# Side-chain changes in a minibinder against a DUF4258 protein

The surface covered by this binder had two parts: a helix bearing leucine, valine and phenylalanine among polar residues, and neighboring strands with a mix of greasy and polar side chains. It belonged to a DUF4258 domain-containing protein from the Patescibacteria group, and the binder was a helical protein of 70 residues. All structures and binding effects described here were predicted by computation, and none was measured.

Target sequence: MKIIFTKHALEKFAVLESFGWKISKNKICQTLLKPRWSGKSNFGQGTAMDLVDKTHIIRVIFNKEKDENDDIIKVVTFHVARRGTYESTK

Starting binder sequence: MTKEEFLARLRAEVRRDPSGSARYQLRAARRLRERARALGFSEREVTEILREFQYFMFEVADQEVMPEYQ

Predicted starting complex, target first:
């Protein structure tokens, strides 16, 4: 399994930092591998979510693709949201 | 001007020109800090304004852009 980032997704790190959120590539990858919550976007893309603090989540939007013999997770975008906005529990 | 009035103005600006591009979002964040400080908001108020605006911007702008087509 490979994780790749679109151009837009790579640019989102600086966007989040400009709003005060320091999110690492490793955090995105760990969220994809071990999500606390998961779901689908309005366009049917996969979503994976984890906490960034007690009241906020990182929400990662991705597509699964196949490249020859490999499964590829392509990160389309991600953003920070208030906890409770997207996950259905708790 | 109150914090709420400033936020309403910012939200209206996003609605008139809804761009989900990361470069637009980055420039908007930088300009927002400068504008808020110039209007006399405290650093605590600037931080609160940024947080409220980012929720709106990420939810609206990313929904108006279909990133899989980039």

The binder's second helix lay along target E11, A14, V15, S18 and F19. Its third helix also met target F19 and reached across to target W21, H79 and F43. Each step was built on and compared with the reference, meaning the best design up to that point.

## Step 1: P67R

P67R gave a better predicted binder and became the reference. The proline, late in the third helix, had only grazed target V76, whereas the arginine rested against target F43. Nearby, binder D62 gained contact with target T77, binder V65 met target H8, and the backbone of binder M66 hydrogen-bonded to target Q45. Proline lacks the amide hydrogen that helices rely on, so its removal may have let this whole stretch settle.

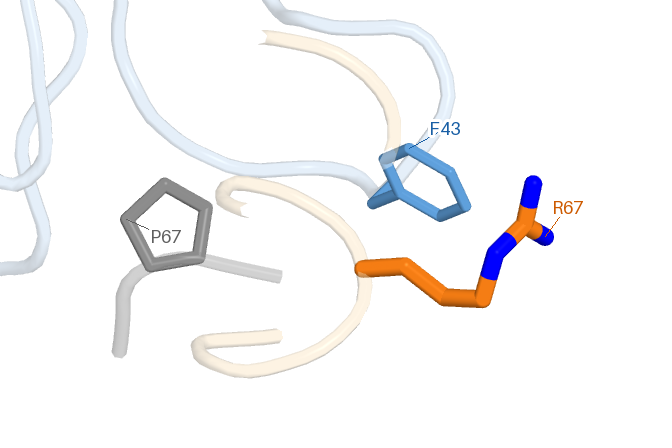
P67R beside target F43, with the old binder laid onto the new pose, the old side chain gray, the new one orange and the target residue blue. Dashes in these pictures mark polar contacts in a single prediction; some don't hold up in repeat predictions, and the text doesn't count them.

## Step 2: Q63S

Q63S left predicted binding about the same and was not kept. In the third helix, the glutamine had skimmed target N42 and F43, and the serine skimmed only F43. So marginal a side chain probably had little to lose by shortening.

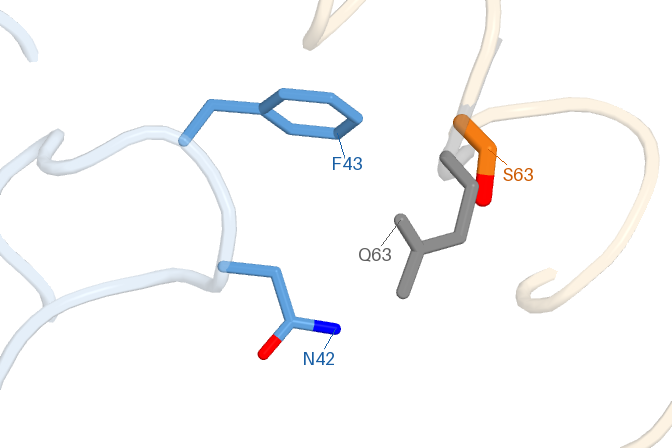
Q63S near target N42 and F43.

## Step 3: F58Q

The predicted effect of F58Q was negative, so phenylalanine stayed. From the third helix, its ring had touched target L16, F19 and H79. Glutamine kept only H79 among these and added a hydrogen bond to the backbone of target V80. That bond apparently did not compensate for giving up a large nonpolar ring.

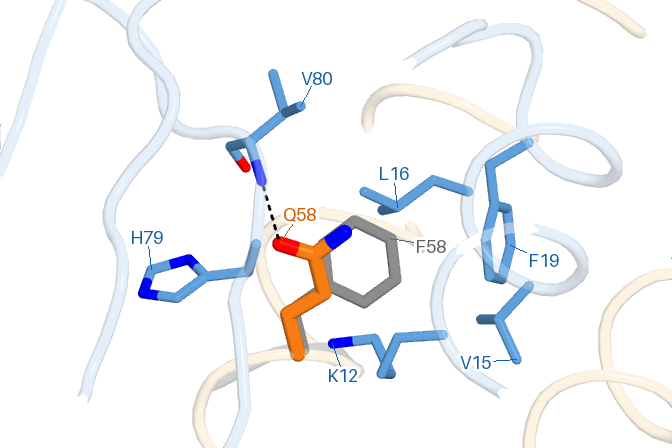
F58Q among target L16, F19, H79 and V80.

## Step 4: L26R/V65I

Together, L26R/V65I made little predicted difference, and neither was retained. In the second helix, arginine lay against target A14 and V15 as leucine had, plausibly using the hydrocarbon part of its side chain. In the third, isoleucine preserved valine's contact with target H8.

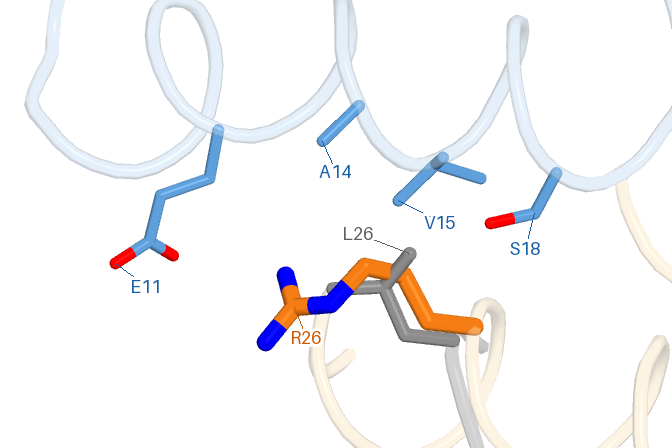
L26R beside target E11, A14, V15 and S18.

## Step 5: R67F

The calculation was largely indifferent to R67F, and arginine remained. Both side chains leaned on target F43. Since such different residues served about equally, the gain in step 1 likely came from removing proline or reaching F43, with no particular need for a positive charge.

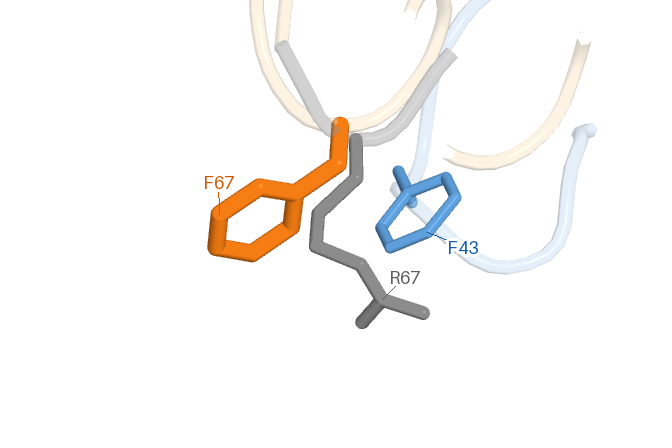
R67F next to target F43.

## Step 6: A29F

A29F produced a poorer predicted binder and was dropped. The alanine, in the second helix, had sat against target F19. Phenylalanine touched both target V15 and F19, while binder M57 lost contact with F19. The ring may have crowded a place where the helices approached closely, a reminder that an added contact need not improve the fit.

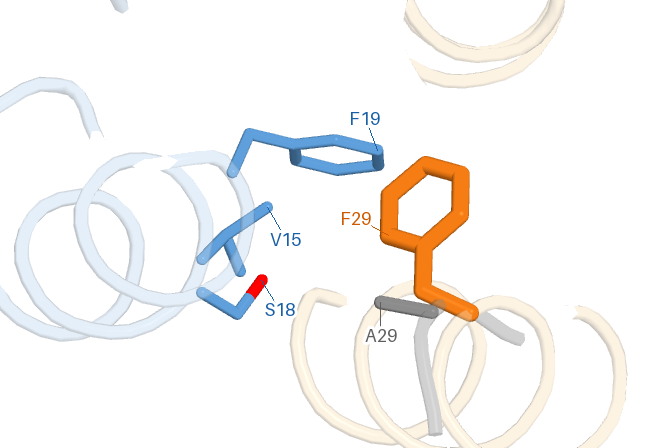
A29F facing target V15, S18 and F19.

## Step 7: F58V

F58V was disfavored by the calculation, leaving the reference unchanged. Like glutamine, valine reached target H79 but neither L16 nor F19. Because valine is nonpolar, greasiness alone seemed insufficient here. Both results fitted a preference for the size or flat shape of an aromatic ring.

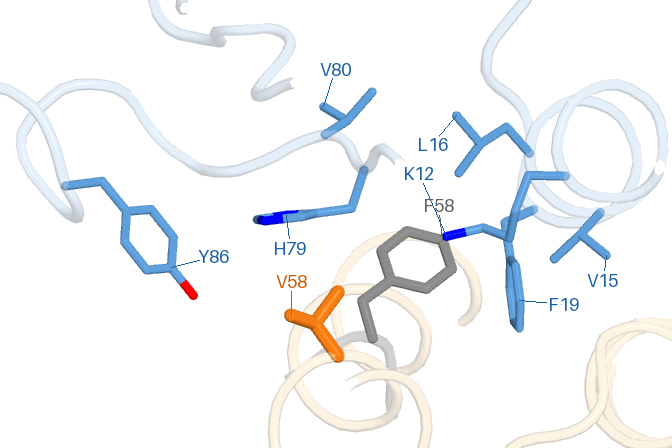
F58V among target L16, F19, H79, V80 and Y86.

## Step 8: Q70R

Q70R had an essentially neutral predicted effect and was set aside. The binder's last residue, in a loop, touched target F43 as either glutamine or arginine. Both are long enough to lie along a ring, and the added charge found no new partner.

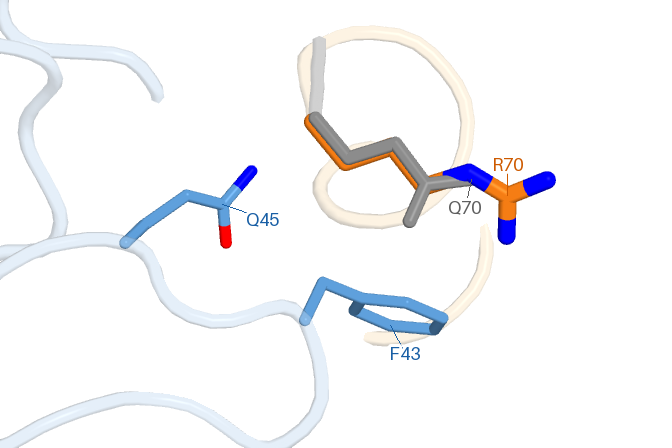
Q70R near target F43 and Q45.

## Step 9: M66V/Q70R

With M66V/Q70R, the prediction was about level with the reference, which stood. Valine, in the third helix, kept methionine's contacts with target F43 and I61 and its backbone hydrogen bond to target Q45, but no longer reached target T77. Binder R70 exchanged contact with F43 for a backbone hydrogen bond to Q45. Binder F58 also parted from target L16 and F19 with no net penalty, so those contacts may not fully explain steps 3 and 7.

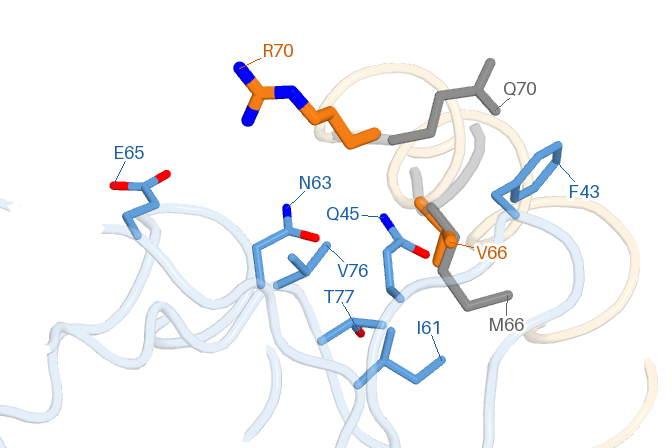
M66V/Q70R with target F43, Q45, I61 and T77.

## Step 10: V65A

The V65A variant was a poorer predicted binder, so valine was retained. Alanine still touched target H8, and the contacts did not explain the decline. Since isoleucine had been tolerated alongside L26R, a larger branched side chain may cover the histidine better than a methyl group can.

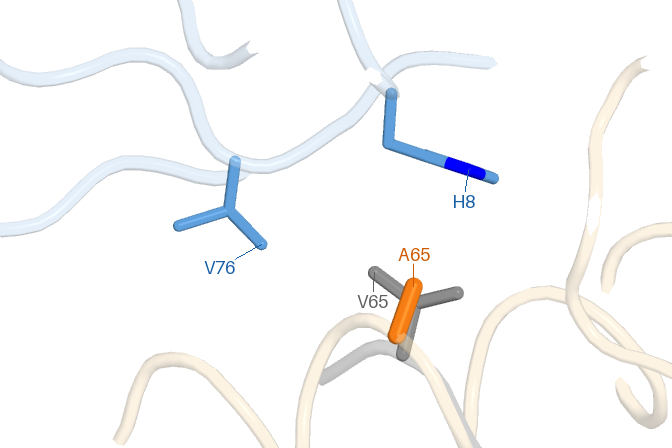
V65A beside target H8 and V76.

## Step 11: G20P/Y55G

G20P/Y55G was strongly favored by the calculation, and both changes joined P67R in the reference. Binder position 20, in a loop, only brushed target H8 before and after. In the third helix, tyrosine had hydrogen-bonded to target H56 and lain against H56 and R82, while glycine merely grazed target V80.

Elsewhere, binder R51 gained a backbone-to-backbone hydrogen bond with target F19 and a hydrogen bond to the backbone of target G20, and binder A29 met target S18. Binder Q54 lost its hydrogen bond to target W21, and binder F58 left target L16 and F19. Removing the tyrosine may have let the helix reseat, and proline may have stiffened the loop, but neither change was tested alone.

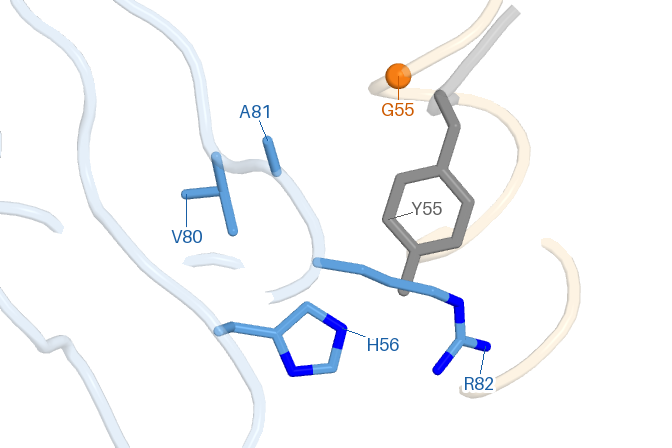
Y55G near target H56, V80, A81 and R82.

## Step 12: G55I

G55I had a negative predicted effect, and glycine stayed. Isoleucine came near target W21, H56, V80, A81 and R82 without fitting snugly against any, and binder R51 lost a backbone hydrogen bond to W21. Bulk here may have hindered the helix's approach, although this did not establish which change drove step 11.

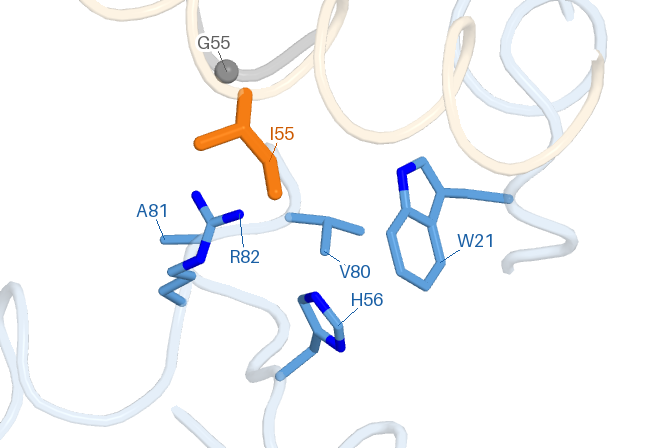
G55I with target W21, H56, V80, A81 and R82.

## Step 13: A29Y/M57D

A29Y/M57D made a far poorer predicted binder and was discarded. Both original residues, one from each contacting helix, had touched target F19. The variant could not be placed reliably on the target, so its contacts were unknown. Tyrosine may have caused the crowding suspected for A29F, and aspartate would have put a charge beside a nonpolar ring, but their effects could not be separated.

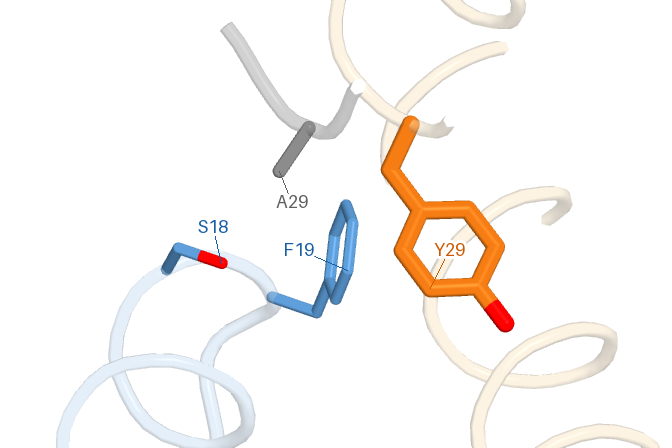
A29Y with target S18 and F19.

## Step 14: R51F

Predicted binding scarcely moved with R51F, which was not adopted. The arginine, in the third helix, had touched target G20 and W21 and made hydrogen bonds along target F19, G20 and W21. Phenylalanine lost those bonds and spread over target W21, H56, V80, A81 and R82. The broader contact may have roughly repaid the polar losses.

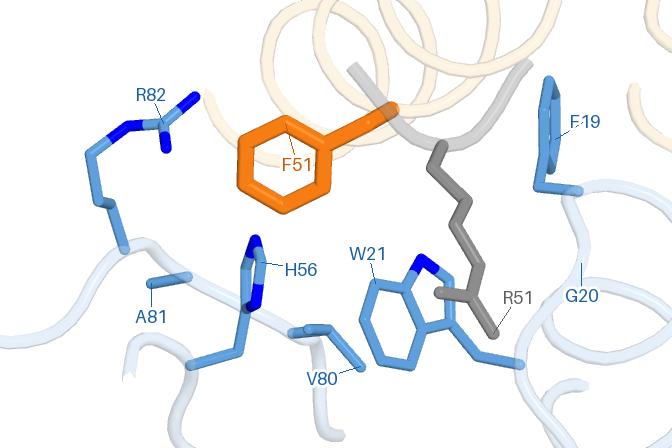
R51F among target F19, G20, W21, H56, V80 and R82.

## Step 15: R51W

R51W was neither favored nor disfavored by the calculation, and the reference held. Tryptophan rested against target W21 and H56 without the arginine's hydrogen bonds. As with phenylalanine, binder Q54 lost contact with target W21 and binder M57 with target F19. An aromatic ring again seemed to offer an alternative fit of similar value.

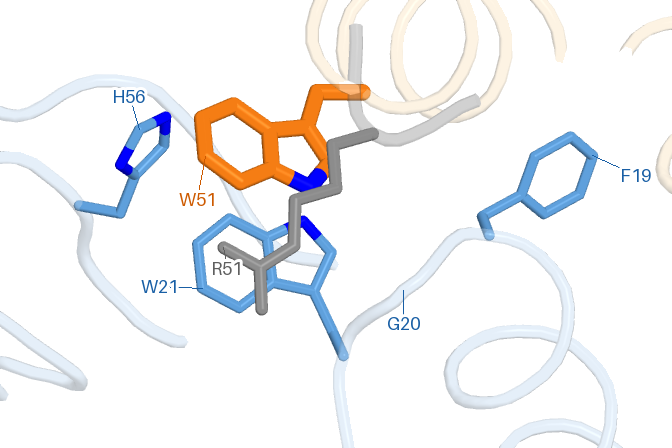
R51W beside target F19, G20, W21 and H56.

## Step 16: F53M

The predicted effect of F53M was positive, and it was carried forward. This third-helix position touched target F19 with either side chain, and binder R51 lost its backbone hydrogen bond to target W21, so the contacts did not account for the gain. Flexible methionine may have fitted around the target's ring more easily. The same R51 bond had vanished in step 12, making its loss an unlikely sole cause of that decline.

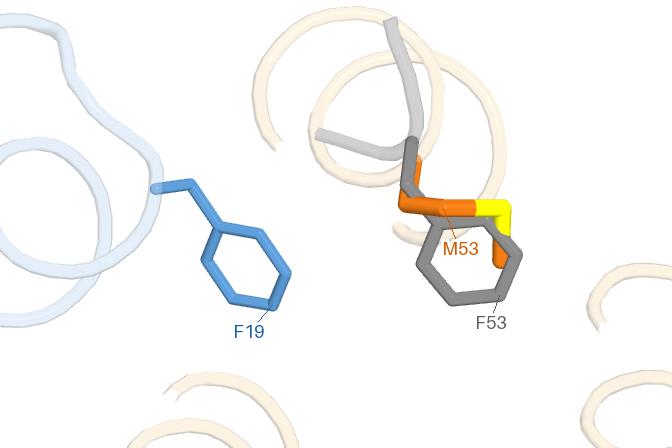
F53M next to target F19.

## The design with G20P/F53M/Y55G/P67R

The best design overall carried G20P/F53M/Y55G/P67R and was a far better predicted binder than the start, with a confidently modelled interface.

Final binder sequence: MTKEEFLARLRAEVRRDPSPSARYQLRAARRLRERARALGFSEREVTEILREMQGFMFEVADQEVMREYQ

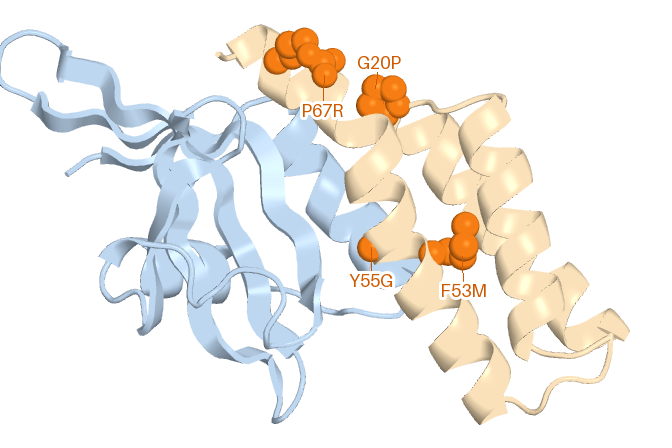
The whole final complex, with the target pale blue, the binder pale orange and the side chains that differ from the start as orange spheres.

## What the predictions favored for this target

Along the target's helix, the predictions favored a close nonpolar fit. Binder A29, L50, M53, Q54 and M57 surrounded target F19, while binder Q25 and L26 covered target V15. Small alanine was preferred to phenylalanine at binder position 29, and flexible methionine to phenylalanine at 53.

Along the binder's third helix, they favored an aromatic ring at 58, finally against target I61 and H79, and a branched nonpolar residue at 65, against target H8. Binder positions 66 and 67 covered target F43, with a nonpolar residue at 66 and either arginine or phenylalanine at 67. Position 51 accepted arginine or an aromatic ring beside target W21. Glycine at binder position 55 was favored in combination with proline at 20.

Polar links completed the modelled interface, although these positions were never varied. They included salt bridges from binder D62 to target K12 and binder E52 to target R82, and hydrogen bonds from binder R33 and Q54 to the target backbone at S18 and V80, respectively.

The binder choices that the predictions argued against were proline at 67, a bulky ring at 29, isoleucine at 55, smaller side chains at 58 or 65 and, less certainly, a negative charge at 57 beside target F19.